# Reshaping a minibinder for a Bacteroidota gliding motility-associated protein

The target was a gliding motility-associated C-terminal domain-containing protein from Bacteroidota, possibly a single domain of it.

Target sequence: MIQNETEETEIRQPTFSIPNIFTPNGDNINDFFVIEQIPDIESSHLYIYNLSGRVLYEKMNYKNDWNGNHLPDGVYLYIYKFIYKGNEFIRKGTLTIKRR

The site combined a surface of strands, including Tyr47, Tyr49, Leu77, Ile79, Lys81, Ile90 and Lys92, with a loop running from Asn50 to Val55. Facing it was a helical minibinder of 87 residues.

Starting binder: GSESSFGMSAFDAEDFADLLHDYLISLVPEDEREIVRKVKELVKARFMGGRENREEVRRELSELIDRLRERGGNPELIEILEAFRRN

Here is the predicted structure of the unmutated complex.
Amino acid sequence: MIQNETEETEIRQPTFSIPNIFTPNGDNINDFFVIEQIPDIESSHLYIYNLSGRVLYEKMNYKNDWNGNHLPDGVYLYIYKFIYKGNEFIRKGTLTIKRR
Amino acid sequence: GSESSFGMSAFDAEDFADLLHDYLISLVPEDEREIVRKVKELVKARFMGGRENREEVRRELSELIDRLRERGGNPELIEILEAFRRN
């Protein structure tokens, strides 16, 4: 049973998908880096890095419209910071761009 | 600008260093994992320290690269460290 009111208001990190690969080769299959959209994301900030720490793409309130532009195939790193129901969260991982 | 942060922390060197560390740990054999842990600390120092820390980081990266080359270490790790040293 509920023991006190403060426990009922604790917001935990939401569950949603961020892929670790996409294939922006123009075949309309996985041509964009797609982060699953869920309700109650108030704001977000996406960063894409190469392995030496250079920011290659940065977007506030990412709209699932990035096709990797001019970046060569390979492994990159992403950091996705977001506010969900008033709390700050972070997701991070690898991202492979593979057109072949 | 704090306005670009959405009320969240701006770029966090620690988050990047942790992420790179986890990737590199998955890539290298067990006997290179101590080097990867040192790389994590050098990456943090590169982004969090001042101008003089960058010079020391480059020197320490050079030492790690030399050690890896002498031992026939993972070539992808060597390439990543060389790229990081150039920047």

Nothing was measured at the bench, and every structure and outcome here was computed. A script chose the replacements, making each variant from the running best, the most favored binder up to that point.

## p.Ser4Thr and p.Ile80Trp

Binder Ser4, in the N-terminal loop, had no lasting contact, while Ile80 in helix 4 rested against target Leu51. The variant was predicted to be a large regression from the starting design. Thr4 stayed unengaged, and Trp80 kept the packing while adding a hydrogen bond to the Leu51 backbone. These contacts did not explain the drop, though tryptophan may have been too bulky.

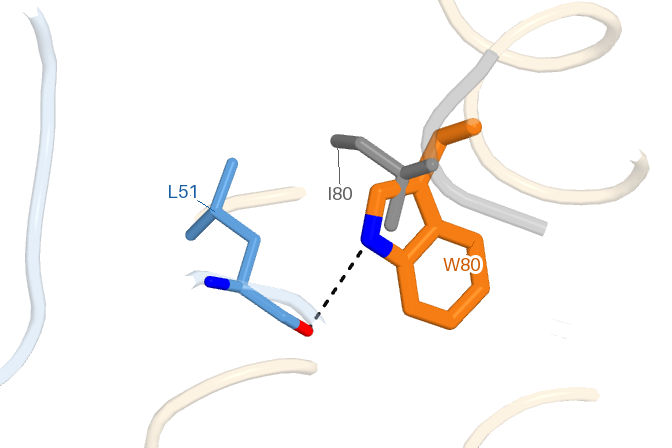
Close-up of p.Ile80Trp beside target Leu51, with the old side chain gray, the new one orange and the target blue. These views use one predicted model apiece and draw its polar contacts as dashes; the description keeps to bonds found in a majority of the models.

## p.Met8Phe and p.Phe16Ile

Binder loop residue Met8 lay against target Lys81 and Ile83, and Phe16 in helix 1 covered target Tyr49, Gly53 and Leu77. The variant's predicted affinity came out behind the running best. The pose shifted, Phe8 found no steady partner, and Ile16 reached only Tyr49. A shorter, branched side chain probably could not span the ring's patch, although either replacement could have been responsible.

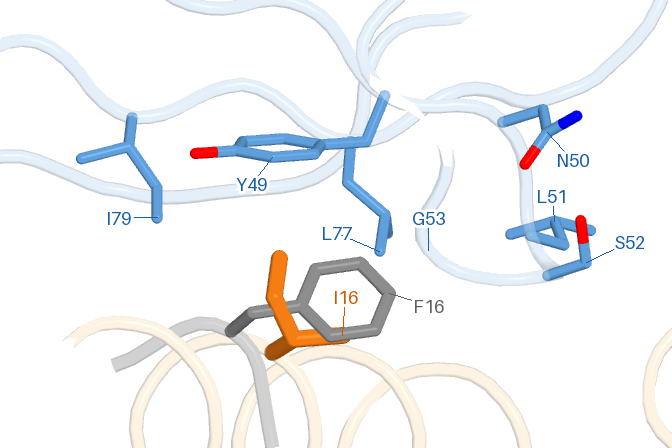
p.Phe16Ile among target Tyr49, Gly53, Leu77 and their neighbors.

## p.Asp12Asn and p.Leu19Val

In binder helix 1, Asp12 grazed target Lys81, and Leu19 sat on target Leu77, Lys92 and Gly93. After these replacements, the binder was predicted to bind tighter, and both were carried forward.

In a shifted pose, Asn12 packed against target Tyr47 and hydrogen-bonded to Tyr49 and Lys81, while Val19 kept Leu77 and Gly93. An amide can both donate and accept hydrogen bonds, and the smaller valine may have let the helix settle.

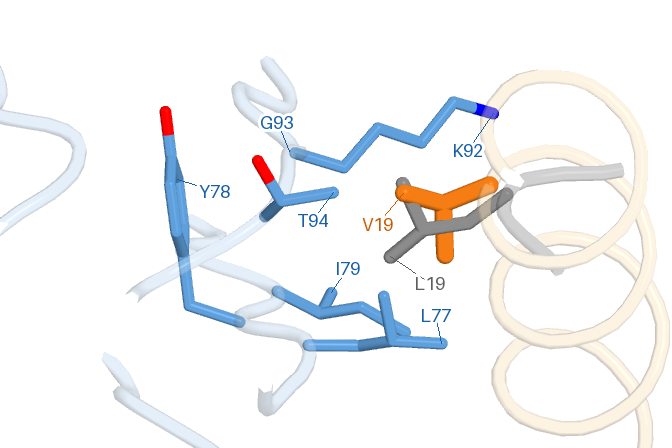
p.Leu19Val near target Leu77, Lys92 and Gly93.

## p.Phe6Arg and p.Met8Val

In the new pose, neither Phe6 nor Met8 of the binder's loop held steadily to the target. The modelled effect of replacing them was to weaken binding. The binder moved again, placing Val8 against target Ser44, His45 and Lys81 through Ile83, with Arg6 brushing target Ser43. Binder Asn12 lost its hydrogen bonds, a cost that may have outweighed the new packing.

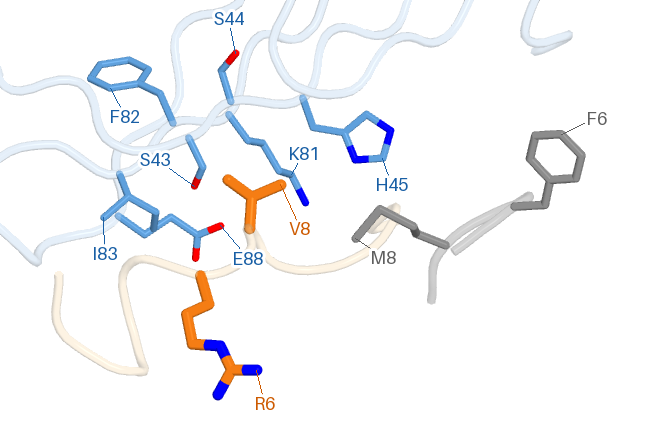
p.Met8Val and p.Phe6Arg near target Ser43, His45, Lys81 and Ile83, with the old binder laid onto the new pose.

## p.Met8Val and p.Leu20Arg

Binder Met8 was still unengaged, whereas Leu20 in helix 1 touched target Leu51 and Leu77. Predicted binding went down. Val8 packed against target Tyr49 and Gly53 and formed a backbone hydrogen bond with Gly53. Arg20 kept Leu77 and bonded to the Leu51 backbone, but binder Phe84 left target Ser52. Placing a charge between leucines was a plausible cost.

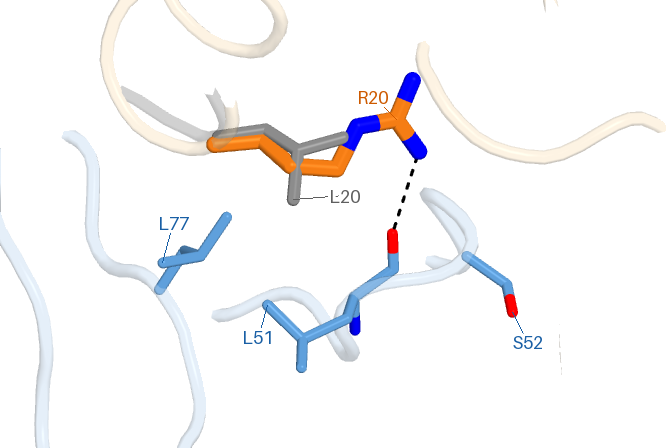
p.Leu20Arg beside target Leu51, Ser52 and Leu77.

## p.Met8Val and p.Asp15Ile

The same loop replacement came with one at binder Asp15, which lay in helix 1 against target Ile79, Ile90 and Lys92 and formed salt bridges with Lys81 and Lys92. In computed binding, the advantage went to the variant, which became the running best.

Val8 again engaged target Tyr49 and Gly53. Ile15 kept the packing without the salt bridges, and binder Asp18 also lost its bridge to Lys92. A nonpolar side chain probably suited the target's isoleucines, though Val8 may have contributed too.

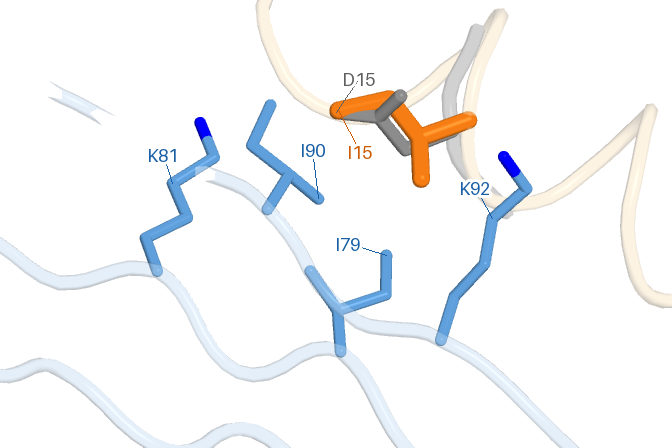
p.Asp15Ile among target Ile79, Lys81, Ile90 and Lys92.

## p.Phe6Arg and p.Asn12His

Binder Phe6 now shared a backbone hydrogen bond with target Val55. Asn12 touched target Tyr47 and Ile79 and bonded to Tyr49 and Lys81. The prediction showed essentially no change, so the running best stayed. Arg6 preserved the backbone bond, and His12 lost the Tyr49 bond but kept the rest, suggesting that histidine could stand in for the amide.

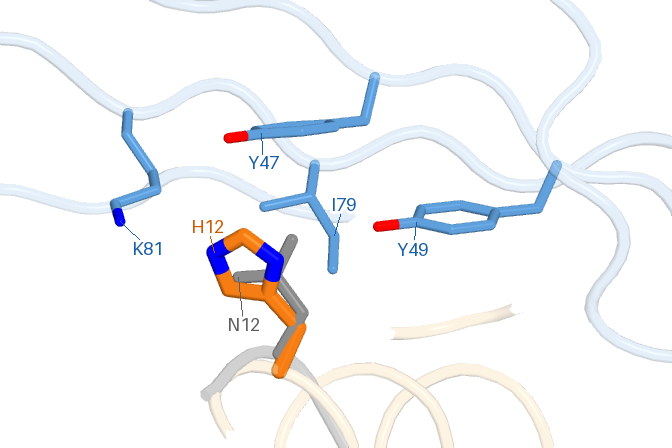
p.Asn12His with target Tyr47, Tyr49, Ile79 and Lys81.

## p.Phe47Met and p.Asn87His

Binder Phe47, in helix 2, skimmed target Ser52 and Gly53, and the terminal Asn87 just reached Ser52. This variant's expected affinity fell behind the running best. Met47 made only glancing contacts, while His87 bonded to the Ser52 backbone and leaned on target Arg54. Binder Val8 lost Gly53 and binder Leu20 lost target Leu77, so the Phe47 ring may have been supporting other interface residues.

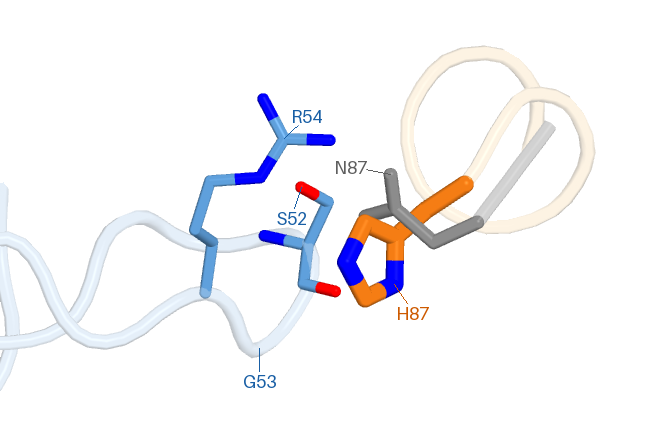
p.Asn87His alongside target Ser52, Gly53 and Arg54.

## p.Phe6Arg and p.Phe84Leu

Binder Phe6 held target Val55 through its backbone, and Phe84 in helix 4 covered target Leu51 and Ser52. With both replaced, the binder was expected to bind tighter, and it became the running best. Arg6 kept the backbone bond, while Leu84 touched only Ser52. The contacts offered no clear explanation, and neither replacement was tested alone.

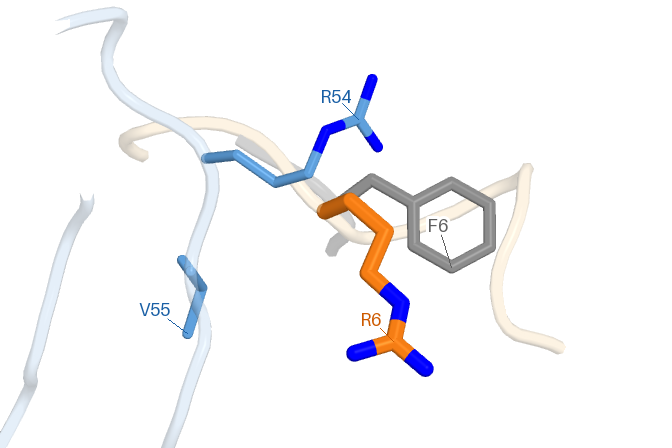
p.Phe6Arg next to target Arg54 and Val55.

## p.Asp31Glu and p.Glu63Arg

Binder Asp31 in helix 2 and Glu63 in helix 3 had no regular partner on the target. Replacing them left predicted binding about as it was, and they were not adopted. Neither new side chain engaged the target, which probably explained why even a charge reversal mattered little.

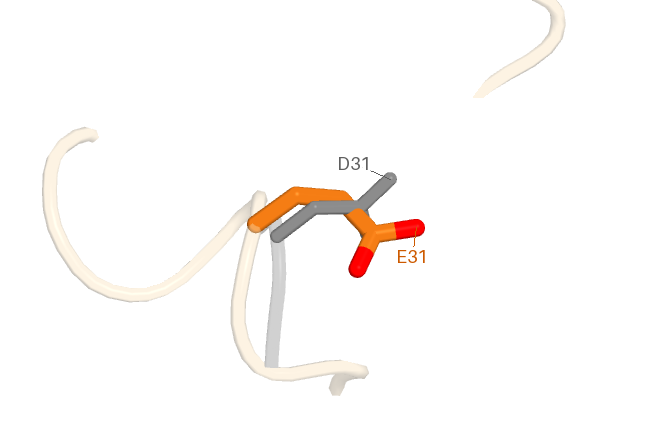
p.Asp31Glu, with no target residue close enough to draw.

## p.Phe11His and p.Phe47Ala

Binder Phe11 in helix 1 lay against target Lys81, and Phe47 now rested on target Gly53. Modelled binding went down. His11 only grazed target Lys81 and Ile90, Ala47 lost contact, and binder Arg6 and Val8 lost their backbone bonds. This again hinted that Phe47 steadied the binder's loop, though the more polar His11 may also have cost something.

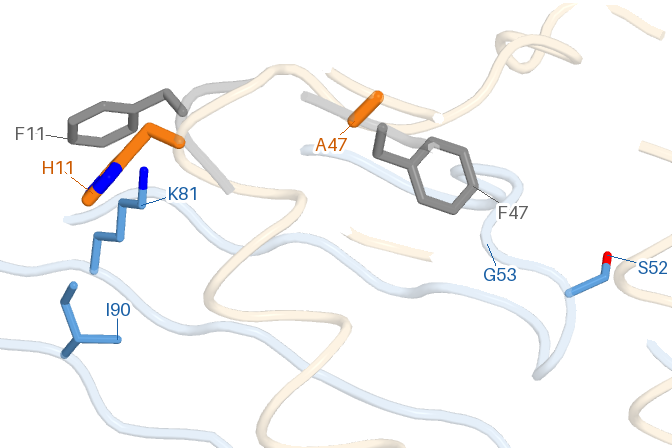
p.Phe11His and p.Phe47Ala with target Ser52, Gly53, Lys81 and Ile90.

## p.Ala83Gly and p.Asn87Thr

Binder Ala83 in helix 4 brushed target Ser52, whose backbone took a hydrogen bond from binder Asn87. The predicted comparison was roughly a tie, leaving the running best in place. Both new residues made only light contact, and binder Phe11 left target Lys81. The backbone of binder Ile80 gained a bond to Ser52, perhaps offsetting the losses.

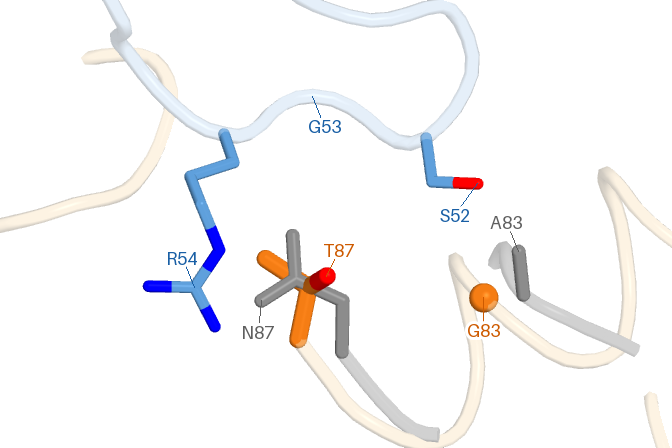
p.Asn87Thr and p.Ala83Gly near target Ser52, Gly53 and Arg54.

## p.Arg6Leu and p.Phe16Ile

Binder Arg6 paired with the backbone of target Val55, and Phe16 spanned target Tyr49, Gly53 and Leu77. The computed result was a large regression from the running best. Leu6 disengaged, Ile16 missed Gly53, and binder Val8 came away from Tyr49 and Gly53. Both variants carrying Ile16 had fared worse, suggesting a need for the ring without isolating it.

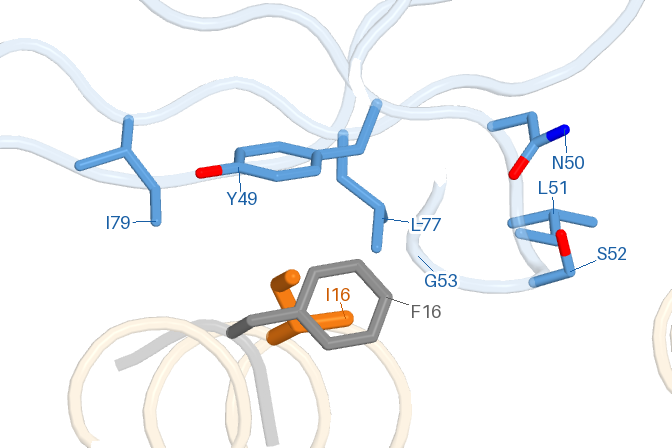
p.Phe16Ile facing target Tyr49 through Gly53, Leu77 and Ile79.

## p.Arg6Glu and p.Phe16Tyr

The same binder positions, starting from the same contacts, next received glutamate and tyrosine. Predicted affinity came out about even, and the running best stood. Glu6 kept the bond to target Val55 despite its reversed charge. Tyr16 retained the ring's packing and added hydrogen bonds to the backbone of target Asn50, Leu51 and Gly53. These may only have repaid the cost of taking its hydroxyl out of water.

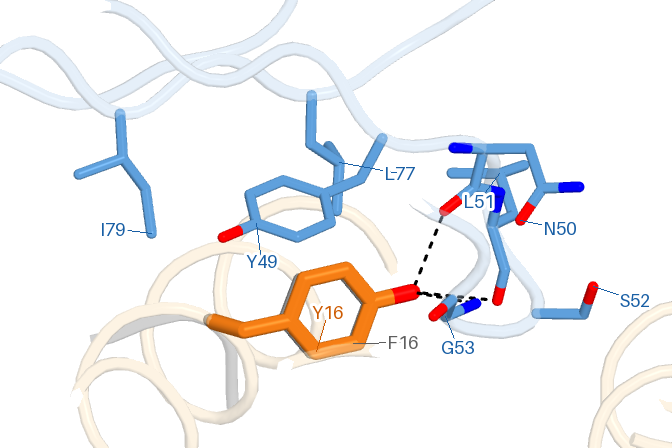
p.Phe16Tyr facing target Tyr49 through Gly53, Leu77 and Ile79.

## p.Asn12Asp and p.Ile80Thr

Binder Asn12 engaged target Tyr47, Tyr49, Ile79 and Lys81, while Ile80 touched target Leu51. After the replacements, the binder was predicted to bind more loosely. Asp12 made only a salt bridge to Lys81, Thr80 scarcely reached Leu51, and binder Phe11 lost its packing. The charge pair apparently could not make up for the lost fit.

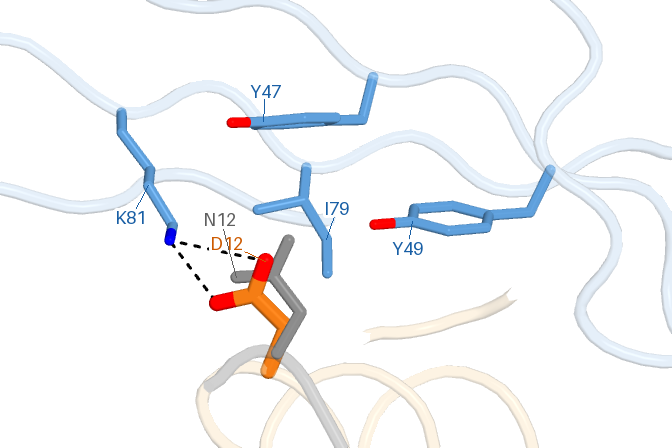
p.Asn12Asp with target Tyr47, Tyr49, Ile79 and Lys81.

## p.Asp18Glu and p.Tyr23Ala

Along binder helix 1, Asp18 lightly touched target Lys92, and Tyr23 lay across target Leu51, Val75 and Thr94. The pair greatly weakened predicted binding. Glu18 had no steady contact, Ala23 met only target Gly93, the pose shifted, and the binder's loop lost its backbone bonds. Removing the broad tyrosine ring seemed the likelier cause, since Asp18 had been peripheral.

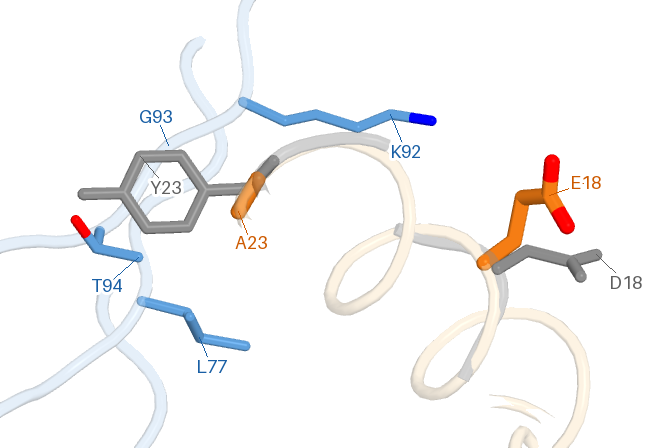
p.Tyr23Ala and p.Asp18Glu near target Leu77 and Lys92 through Thr94, with the old binder laid onto the new pose.

## p.Asn12Arg and p.Ile15Leu

Binder Asn12 hydrogen-bonded to target Tyr49 and Lys81, and Ile15 nestled against target Ile79, Ile90 and Lys92. Computed binding went down sharply. Arg12 traded the old contacts for a salt bridge with target Glu58, Leu15 lost Lys92, and the loop's backbone bonds disappeared. Arginine was probably too long, and unfavorably charged, for a place beside Lys81, though Leu15 may have shared the blame.

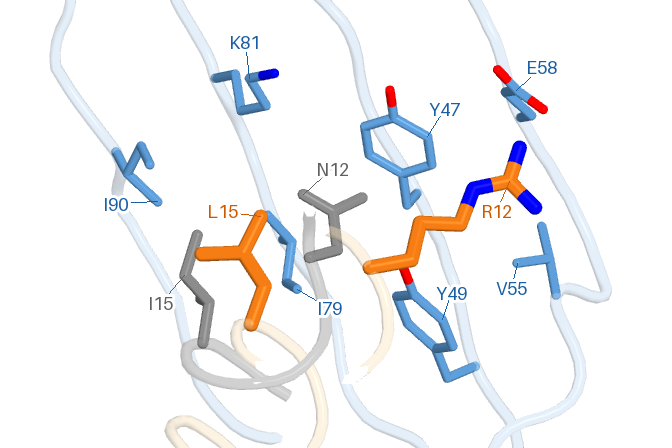
p.Asn12Arg and p.Ile15Leu among target Tyr49, Glu58, Ile79, Lys81 and Ile90.

## p.Arg6Met and p.Phe47Leu

Binder Arg6 bonded to the backbone of target Val55, and Phe47 sat on target Gly53. The predicted advantage went to the running best by a wide margin. Neither new residue held a contact, and binder Val8 lost its grip as well. Every variant replacing Phe47 had broken the Val8 bond to Gly53, consistent with a supporting role, although each carried another replacement.

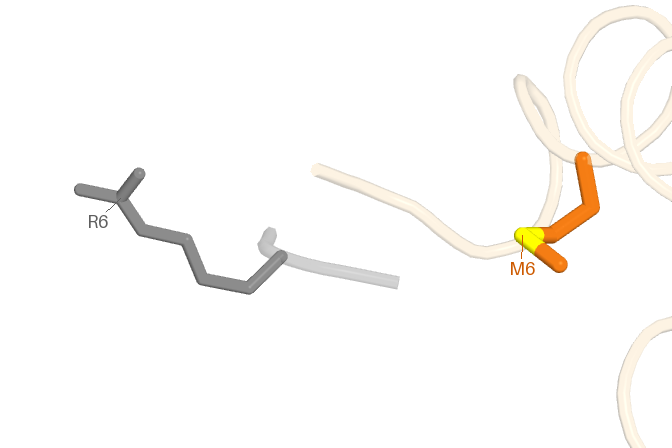
p.Arg6Met, with the old binder laid onto the new pose and no target residue near enough to draw.

## p.Val19Phe and p.Ala83Asn

Binder Val19 fitted against target Leu77, Lys92 and Gly93, and Ala83 skimmed target Ser52. The prediction was a large step back from the running best. Asn83 still only grazed Ser52. Phe19 extended its reach to target Thr94, but binder Asn12 and Leu20 lost their packing against target Tyr47 and Leu77, respectively. The larger ring may have propped helix 1 away from the strands.

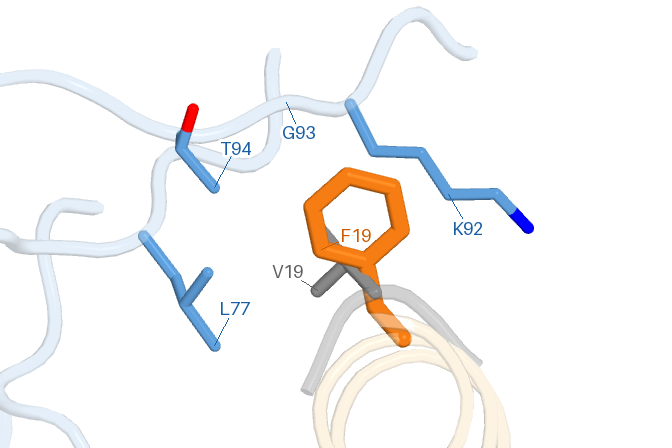
p.Val19Phe beside target Leu77, Lys92, Gly93 and Thr94.

## The resulting binder

The best design overall carried p.Phe6Arg, p.Met8Val, p.Asp12Asn, p.Asp15Ile, p.Leu19Val and p.Phe84Leu. It was predicted to be far better than the start, with a confidently modelled interface.

Final binder: GSESSRGVSAFNAEIFADVLHDYLISLVPEDEREIVRKVKELVKARFMGGRENREEVRRELSELIDRLRERGGNPELIEILEALRRN

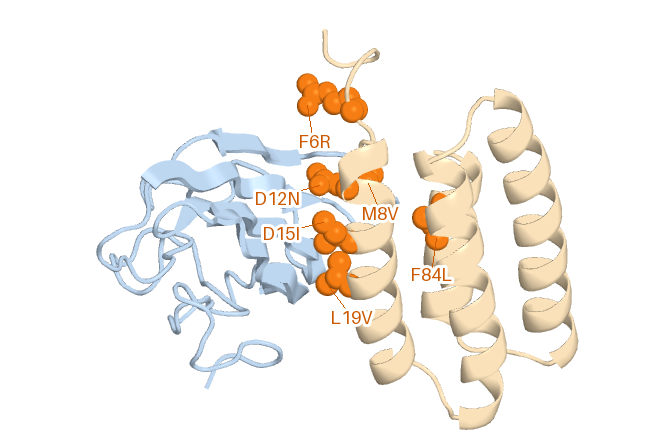
The whole final complex, with the target pale blue, the binder pale orange and side chains that differ from the start as orange spheres.

## What this target wants

Because replacements came in pairs, preferences at single positions remained inferences. The predictions favored a mostly nonpolar face on binder helix 1: isoleucine at 15 against target Ile79 and Ile90, compact valine at 19 over target Gly93, leucine at 20 against target Leu51 and Leu77, and aromatic rings at 16 and 23. Position 12 suited a neutral polar side chain, asparagine or histidine, that could bond to target Lys81 while packing against Tyr47.

Along the target's loop, they favored backbone hydrogen bonds from binder positions 6 and 8 to target Val55 and Gly53. That arrangement went with valine at 8 and phenylalanine at 47, and it tolerated either charge at 6. Binder Ile80 and Leu84 added medium-sized nonpolar side chains against target Leu51 and Ser52.

The predictions disfavored variants with charge at binder positions 12 or 20, large rings at 19 or 80, or lost rings at 16, 23 or 47. An extra salt bridge or hydrogen bond was generally a poor trade when it disturbed the packing of helix 1 or the pairing of the loops.